Endonuclease V and a Nanobody: Questions on the Binding Surface

The surface that the binder covers is a mixed patch of the target. Loops supply greasy side chains, exposed backbone and acidic groups, while neighbouring helices and strands add further greasy and basic side chains. The target is bacterial Endonuclease V, an enzyme that takes part in repairing DNA with deaminated bases. The binder is a nanobody, a single antibody domain that makes contact mainly through three loops, CDR1, CDR2 and CDR3.

Target sequence: MNLLKEKILAIDVHYKESYAKTVGVLFHWDSESPIDIKSVNISEVKEYIPGQFYKRELPCILKLLEQIDVKTLDIIIVDGHVYINNERELGLGGHLYESLRGTIPIIGVAKKSFYNTEKVTQPLYRGKSKNPLFISSIGINTAIAMKKVEQMKGKYRIPDILKILDTKTKEN
Starting binder sequence: EVQLVESGGGLVQAGGSLRLSCAASGSISIYNRAGWYRQAPGKQRVVVASIRKNGLTSYSNSVKGRFTISRDNAKNTVYLQMNSLKPEDTAVYYCWLRKVGEDPYWGQGTQVTVSS

Predicted complex (target, then binder):
Amino acid sequence: MNLLKEKILAIDVHYKESYAKTVGVLFHWDSESPIDIKSVNISEVKEYIPGQFYKRELPCILKLLEQIDVKTLDIIIVDGHVYINNERELGLGGHLYESLRGTIPIIGVAKKSFYNTEKVTQPLYRGKSKNPLFISSIGINTAIAMKKVEQMKGKYRIPDILKILDTKTKEN
Amino acid sequence: EVQLVESGGGLVQAGGSLRLSCAASGSISIYNRAGWYRQAPGKQRVVVASIRKNGLTSYSNSVKGRFTISRDNAKNTVYLQMNSLKPEDTAVYYCWLRKVGEDPYWGQGTQVTVSS
């Protein structure tokens, strides 16, 4: 049955004083815990440029992906948006998709929305939370992406796997 | 909805070869995975081979080195080349296609019987 299970990588970046820690967790949709965890520290972090948020985070993600056989992945999840407005201007997820030449679908799971994004994001309520996650996608239908994130294990707004990811990026 | 029709099954002696085909009623280029599973009499279904849109193949240990999966997007067809067949390979073989995040579509199957 392993041949039918989808292999998903969720990636997050945490910026510390002198480096960025990038972590990826590999999992199947029905997993309670990661199959594998990869990390990299990047000591030459680019300065934040307003309006170009992805330029700081994308290189960190691409560096982590060097440790992973990306051909084996079915989906990548990022903490952020695929599009930043209804005109489909690319956010972090969109730029990642293009960097991978459109070969792997991207799901963006963000805690906040942007103005003018209601056509490119869907609010997802999990657990008893009144604050949604905002789901965007490219390479996969967004309604399907929402259903998959909704069905992930955990009783709170943030799925358990994504909470583990968050914790791991903040360690050390 | 895509329809899948398998062909190429039959009776073959141990050590022989067969090539299965799975013809799709529409474009297979939109499916990120394709594959084959088999079900022997009285047994549960097991997936034996898969191929991704990017060409990456995976096989169960029982068929690795003997079976080769391929896909031809221009002909909307998935193939399974089966070499060095054993009586244990006797089963109904079903093809499948899936989109990312969705349940697979399954064919109706083709019988393969390997005599000793």
């Amino acid at each position: 049955m392993n041949l039918l299970k989808e292999k998903i990588l969720a990636i997050d970046v945490h910026y510390k004083e002198s480096y960025a820690k990038t972590v990826g967790v590999l999992f199947h949709w029905d997993s309670e815990s990661p199959i594998d965890i990869k990390s990299v520290n990047i000591s030459e972090v680019k300065e934040y440029i307003p309006g170009q948020f992805y330029k700081r985070e994308l290189p960190c993600i691409l560096k982590l992906l060097e440790q992973i056989d990306v051909k084996t992945l079915d989906i990548i999840i990022v903490d952020g948006h695929v599009y930043i407005n209804n005109e489909r201007e690319l956010g972090l997820g969109g730029h990642l998709y293009e960097s991978l030449r459109g070969t792997i679908p991207i799901i963006g799971v963000a805690k906040k929305s942007f103005y003018n994004t209601e056509k490119v994001t869907q609010p997802l309520y999990r657990g008893k939370s009144k604050n949604p996650l905002f789901i965007s996608s490219i390479g996969i239908n967004t309604a399907i992406a929402m259903k998959k994130v909704e069905q992930m294990k955990g009783k709170y707004r943030i799925p358990d796997i994504l909470k583990i990811l968050d914790t791991k990026t903040k360690e050390n | 909805e895509v329809q899948l029709v398998e062909s190429g099954g039959g009776l073959v002696q141990a050590g022989g070869s067969l090539r299965l085909s799975c013809a799709a009623s529409g474009s297979i280029s939109i499916y990120n995975r394709a594959g084959w599973y088999r079900q022997a009499p009285g047994k549960q279904r097991v997936v034996v081979a898969s191929i991704r849109k990017n060409g990456l193949t995976s096989y169960s240990n029982s068929v690795k080195g003997r079976f080769t999966i391929s896909r031809d997007n221009a002909k909307n067809t998935v193939y399974l080349q089966m070499n060095s067949l054993k009586p244990e390979d006797t089963a109904v073989y079903y093809c499948w296609l899936r989109k990312v995040g969705e349940d697979p579509y399954w064919g109706q199957g083709t019988q393969v019987t390997v005599s000793s």

Residues are numbered sequentially along each chain, not by an antibody scheme. Structures and binding outcomes alike come from computation, so they are plausible estimates that nobody has measured.

In the starting model, CDR1 and CDR2 of the binder sit over the target's Leu3, Lys5, Lys71, Thr72 and Asp74. Binder Arg33 and Arg52 both form salt bridges with target Asp74, and binder Asn32 hydrogen-bonds to it. CDR3 covers target Leu4, Glu6, Ile75, Pro105 and Ile144. Each mutant below is compared with the baseline, the best design so far, which at first is the starting binder.

1. Q: Arg33 in the binder's CDR1 bonds to the backbone of target Leu3 and Lys5 and pairs with the acidic Asp74. Does Arg33Val render the binder less effective at binding the target?
A: Yes, it is predicted to be less effective. Val33 only grazes Asp74 and makes none of the arginine's polar contacts. Elsewhere, binder Tyr37 gains a hydrogen bond to the backbone of Leu4, and binder Arg98 takes up a salt bridge with Asp74. These gains seem not to compensate, probably because valine has no charge to offer the aspartate. The baseline stays as it was.

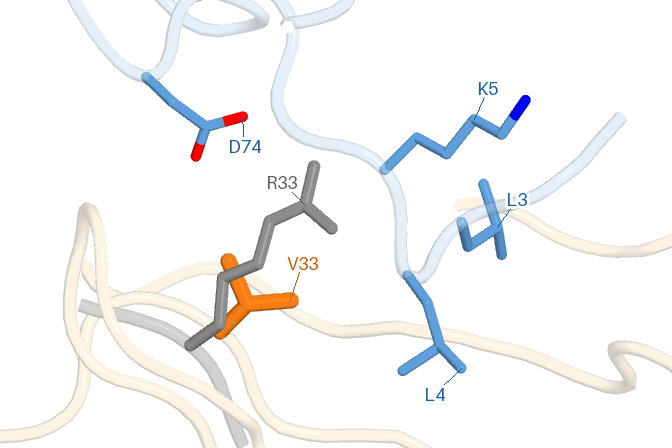
Arg33Val, with the old side chain in gray, the new one in orange and target residues Leu3, Leu4, Lys5 and Asp74 in blue. In every panel, a dashed line is a polar contact in that particular model; the text counts only contacts that most of the models share.

2. Q: Gly101 in CDR3 has no side chain, and its backbone hydrogen-bonds to target Glu6. Does the Gly101His variant still hold onto the target as well as before?
A: No, it is predicted to hold on far less well. The model finds no placement of this mutant that it trusts, so there are no new contacts to interpret. One possible reason is that histidine is much bulkier than glycine at a point close to the target. The baseline is kept.

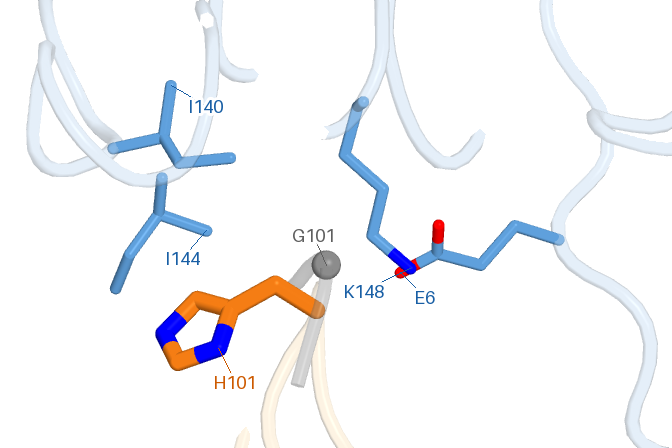
Gly101His, shown with target residues Glu6, Ile140, Ile144 and Lys148.

3. Q: Ser50 in CDR2 makes only slight contact with target Leu3. When comparing with the baseline, has the Ser50Trp version improved binding to the target?
A: No, binding is predicted to decline. Trp50 does gain a hydrogen bond to the backbone of Leu3, and binder Arg52 adds bonds to the backbone of Lys71 and Leu73. In exchange, binder Arg33 loses its bond to the backbone of Lys5. On paper the gains outnumber the loss, so the contacts do not explain this result. The mutation is dropped.

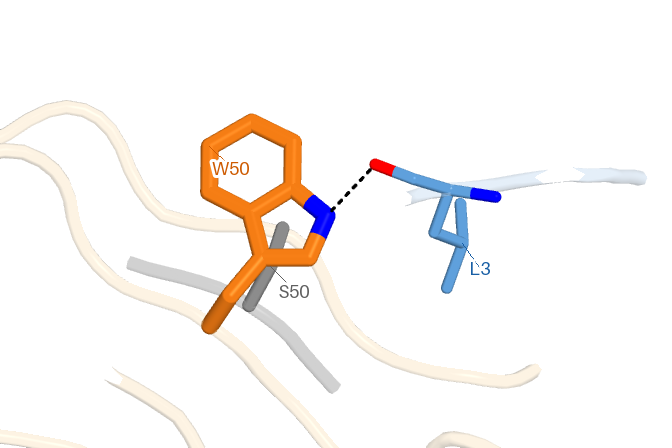
Ser50Trp, shown with target residue Leu3.

4. Q: Back at CDR3, Gly101 is now replaced by a greasy residue. How does Gly101Leu alter the way the binder recognises the target?
A: Recognition worsens greatly, according to the prediction. Again the model offers no trustworthy placement, so the fate of the backbone bond to Glu6 cannot be read. Leucine differs from histidine in chemistry but shares its bulk, which makes size a reasonable suspect. The baseline is unchanged.

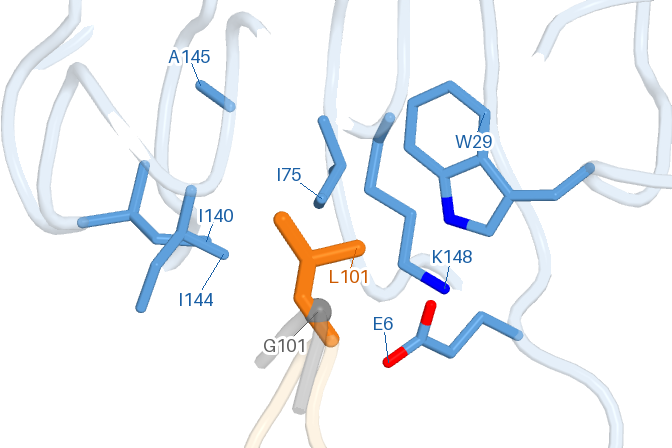
Gly101Leu, shown with target residues Glu6, Trp29, Ile75, Ile140, Ile144, Ala145 and Lys148.

5. Q: What if the charge at position 33 in CDR1 is reversed? Does Arg33Asp render the binder less effective at binding the target?
A: Yes, less effective, as modelled. Asp33 places a negative charge near the target's own negative Asp74, where the arginine had formed a salt bridge; repulsion is a likely part of the cost. Binder Arg98 gains a salt bridge with Asp74 but gives up its bond to the backbone of Leu4. Binder Asn32 also loses its bond to Asp74, and binder Arg52 its packing against Thr72. The baseline keeps Arg33.

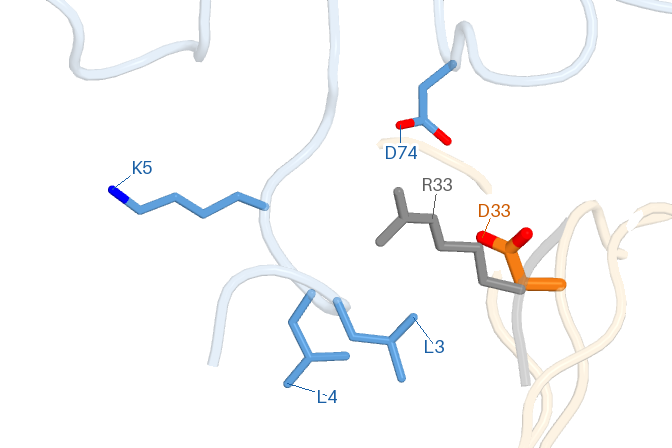
Arg33Asp, shown with target residues Leu3, Leu4, Lys5 and Asp74.

6. Q: Gly101 is next exchanged for an acidic residue, close to target Glu6 but also to the basic Lys148. Does the Gly101Glu variant still hold onto the target as well as before?
A: No, the prediction is that it holds on far less well. No reliable placement emerges, so neither attraction nor repulsion can be checked. Histidine, leucine and glutamate have little in common except being much larger than glycine, which again points to bulk. The mutation is not carried forward.

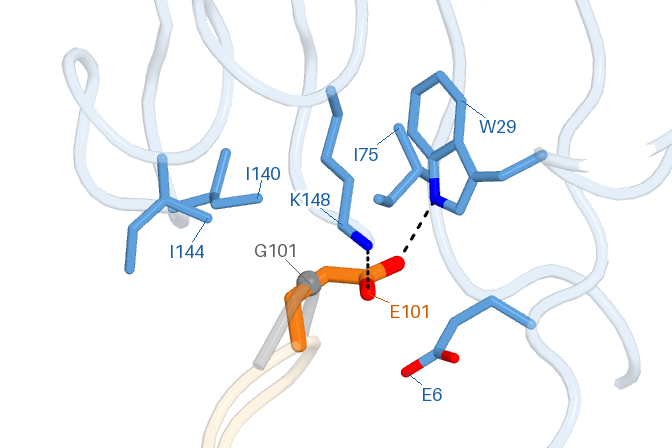
Gly101Glu, shown with target residues Glu6, Trp29, Ile75, Ile140, Ile144 and Lys148.

7. Q: Ser58, near the end of CDR2, is a short residue that just reaches target Leu3. Could you tell me if the Ser58Glu version has improved binding compared with the baseline?
A: Yes, binding is predicted to improve. Glu58 packs against Leu3, where the serine made only marginal contact. The longer side chain probably covers more of that leucine. Ser58Glu is carried forward, and the baseline now contains Glu58.

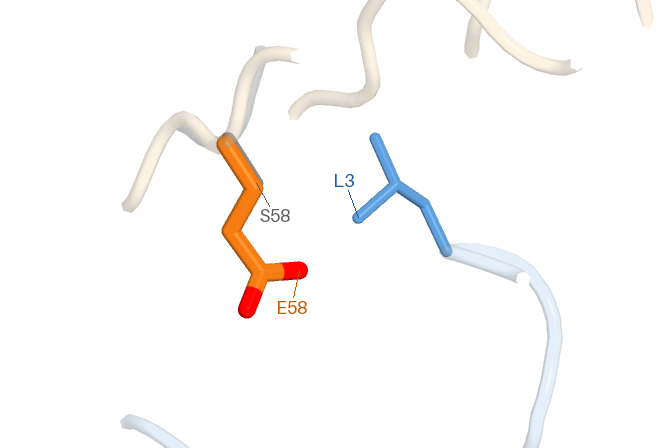
Ser58Glu, shown with target residue Leu3.

8. Q: Arg98 in CDR3 bonds to the backbone of target Leu4 and lies against the acidic Glu6. How does Arg98Glu alter the way the binder recognises the target?
A: Recognition is predicted to worsen by a wide margin. Glu98 brings a negative charge close to Glu6, and the two presumably repel. Binder Arg33 gains packing on Leu4, but other contacts disappear: Asn32 with Asp74, Glu58 with Leu3, and Val100 with Pro105. The baseline retains Arg98.

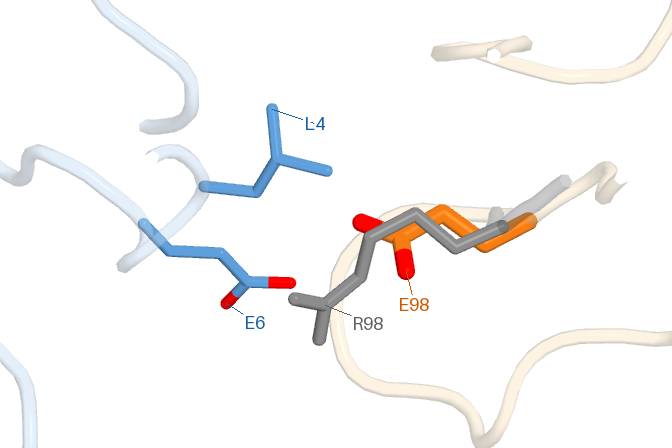
Arg98Glu, shown with target residues Leu4 and Glu6.

9. Q: Position 33 receives an acid once more, this time with a longer side chain. Does Arg33Glu render the binder less effective at binding the target?
A: Yes, it is expected to be less effective. Glu33 merely brushes Leu3, and the arginine's backbone bonds and salt bridge are gone. Binder Arg98 gains a salt bridge with Glu6 but loses its bond to the backbone of Leu4, while Asn32 loses Asp74 and Arg52 its packing on Thr72. As with valine and aspartate, the replacement lacks the positive charge that can pair with Asp74. The mutant is set aside.

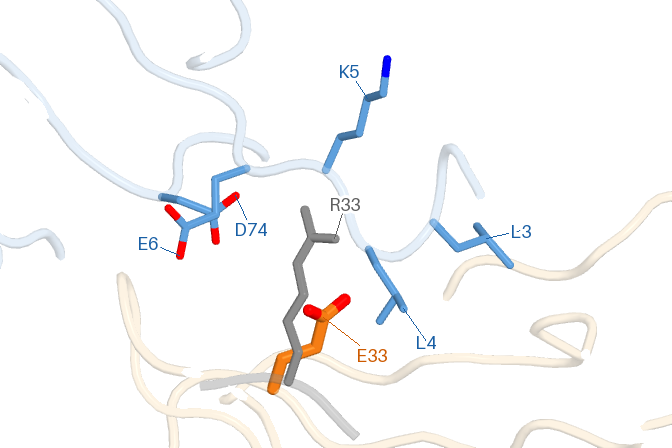
Arg33Glu, shown with target residues Leu3, Leu4, Lys5, Glu6 and Asp74.

10. Q: A basic residue at position 101 might in principle pair with target Glu6. Does the Gly101Arg variant still hold onto the target as well as before?
A: No, far less well, by prediction. The model cannot place this mutant with confidence, so no pairing with Glu6 can be claimed. Acidic, basic and greasy replacements have now all fared badly here, which fits a limit on size better than a preference for one charge. Gly101 stays in the baseline.

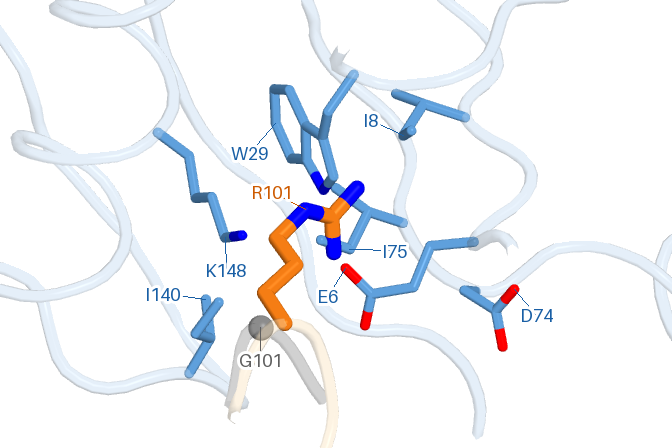
Gly101Arg laid onto the earlier design's pose, shown with target residues Glu6, Ile8, Trp29, Asp74, Ile75, Ile140 and Lys148.

11. Q: Arg52 in CDR2 bonds to the backbone of target Thr72, packs on that residue and forms a salt bridge with Asp74. When comparing with the baseline, has the Arg52Asn version improved binding?
A: No, binding is predicted to decline sharply. Asn52 bonds to the backbone of Lys71 but, being uncharged, cannot replace the salt bridge. The surroundings shift too. Binder Arg33 loses the backbone of Leu3 and comes near the like-charged Lys7, Asn32 loses Asp74, and Asn54 loses the backbone of Lys71. A new salt bridge from Glu58 to Lys7 and packing of Val100 on Ile140 do not appear to make up for this. Arg52 is kept.

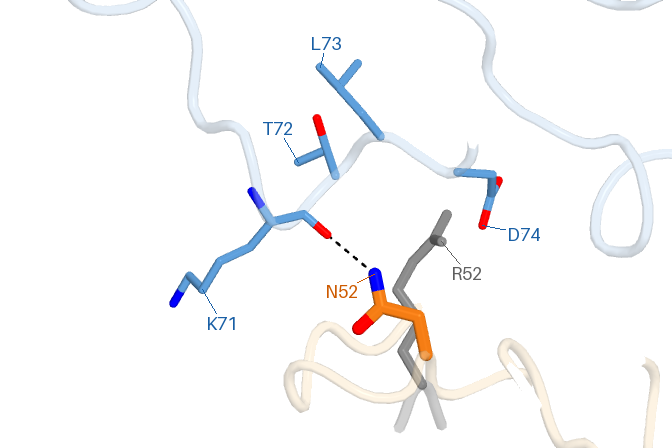
Arg52Asn, shown with target residues Lys71, Thr72, Leu73 and Asp74.

12. Q: An aromatic ring could preserve the packing on Thr72 while giving up the charge. How does Arg52Phe alter the way the binder recognises the target?
A: Recognition is predicted to become much worse. Phe52 does still pack on Thr72, but the backbone bond and the salt bridge with Asp74 are lost. Binder Glu58 gains a salt bridge with Lys7, while Arg33 sits close to that same lysine despite the matching charge. Packing alone seems a poor substitute for arginine's charge. The baseline does not change.

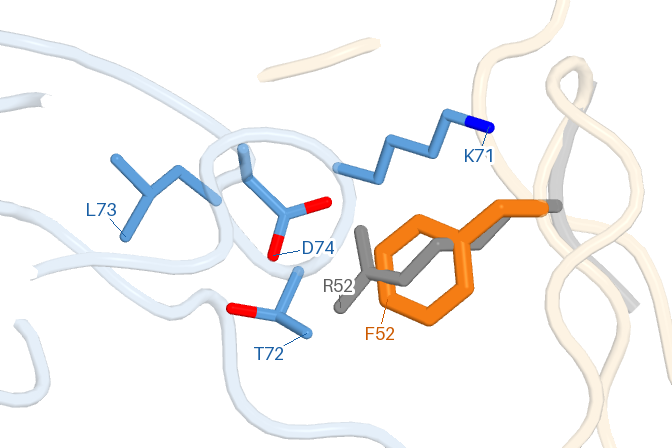
Arg52Phe, shown with target residues Lys71, Thr72, Leu73 and Asp74.

13. Q: Lys99 in CDR3 has only a faint contact with target Glu6. Does Lys99Arg render the binder less effective at binding the target?
A: No; it is predicted to be about equally effective. Arg99 touches Glu6 as lightly as the lysine did. The charge is the same and the contact hardly changes, so a neutral result is unsurprising. With no gain, the baseline keeps Lys99.

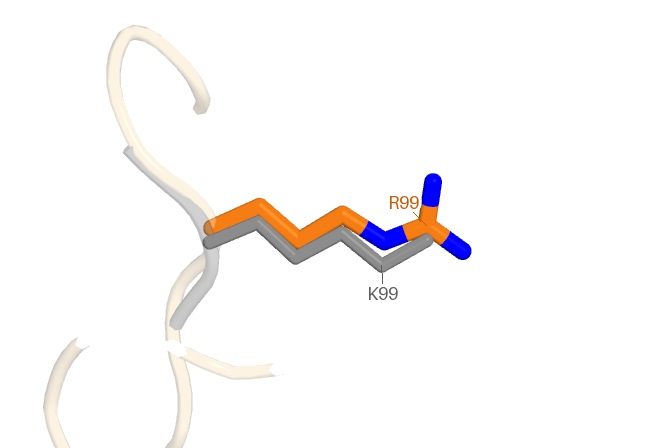
Lys99Arg, with no target residue close enough to be drawn.

14. Q: Position 101 is tested with the smallest side chain that can be added to glycine, a single methyl group. Does the Gly101Ala variant still hold onto the target as well as before?
A: Yes, and even better, the prediction says. The backbone of Ala101 keeps its hydrogen bond to Glu6, and the residue also packs against Lys148. A methyl group is probably small enough to add contact without disturbing the fit. Gly101Ala is carried forward, so the baseline now holds both Glu58 and Ala101.

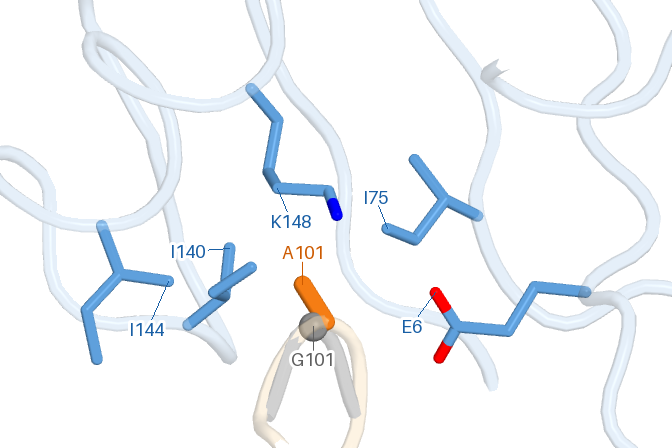
Gly101Ala, shown with target residues Glu6, Ile75, Ile140, Ile144 and Lys148.

15. Q: The aromatic swap at position 52 is repeated, now in the baseline with Ala101. Has the Arg52Phe version improved binding to the target?
A: No, binding is again predicted to decline sharply. This time Phe52 only skims Lys71, Thr72 and Asp74, without even the packing seen earlier. The likely reason is unchanged: phenylalanine cannot form the salt bridge with Asp74. Arg52 remains.

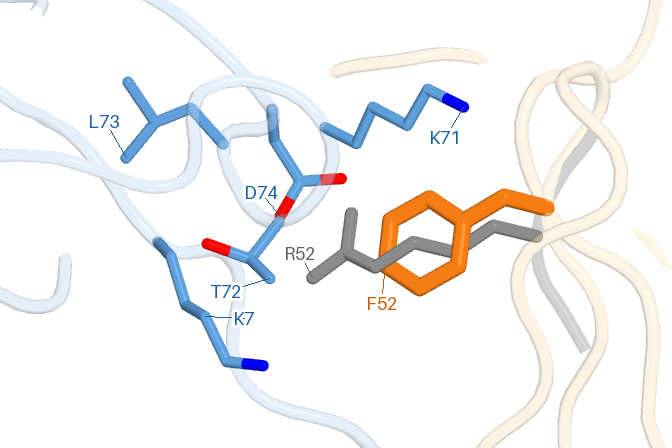
Arg52Phe in the later baseline, shown with target residues Lys7, Lys71, Thr72, Leu73 and Asp74.

The best design overall is therefore the starting binder with Ser58Glu/Gly101Ala, and it is predicted to bind better than the start. Its modelled interface carries moderate confidence.

Final binder sequence: EVQLVESGGGLVQAGGSLRLSCAASGSISIYNRAGWYRQAPGKQRVVVASIRKNGLTEYSNSVKGRFTISRDNAKNTVYLQMNSLKPEDTAVYYCWLRKVAEDPYWGQGTQVTVSS

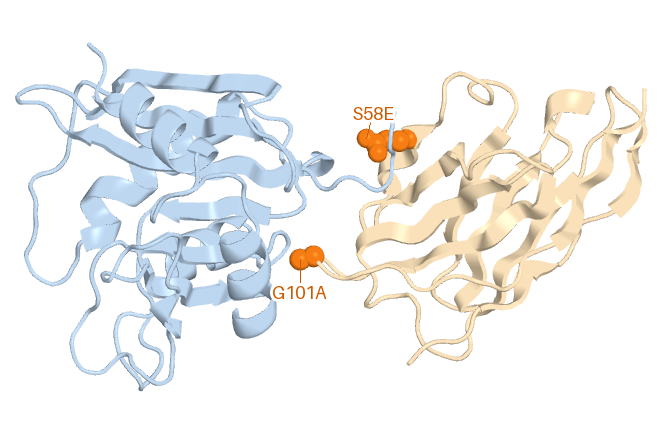
The whole final complex, with the target in pale blue, the binder in pale orange and the side chains that differ from the start as orange spheres.

What does this target want from a binder? The predictions favor positive charge around its acidic residues. Binder positions 33 and 52 both call for arginine, which pairs with Asp74 and also bonds to nearby backbone. Valine, aspartate and glutamate all cost binding at 33, as did asparagine and phenylalanine at 52, where the losses were large. Position 98 also favors arginine, beside Glu6 and the backbone of Leu4; only glutamate was tried there, and it did badly. An acidic side chain is best avoided at 33 and 98.

Position 101 favors something very small. Alanine improved on glycine, whereas histidine, leucine, glutamate and arginine all failed badly, though without a trusted pose the role of bulk is an inference. At 58, glutamate is preferred to serine and rests on Leu3, but no other replacement was tested. Position 50 did not welcome tryptophan, for reasons the contacts leave open, and position 99 seems indifferent to whether its positive charge comes from lysine or arginine.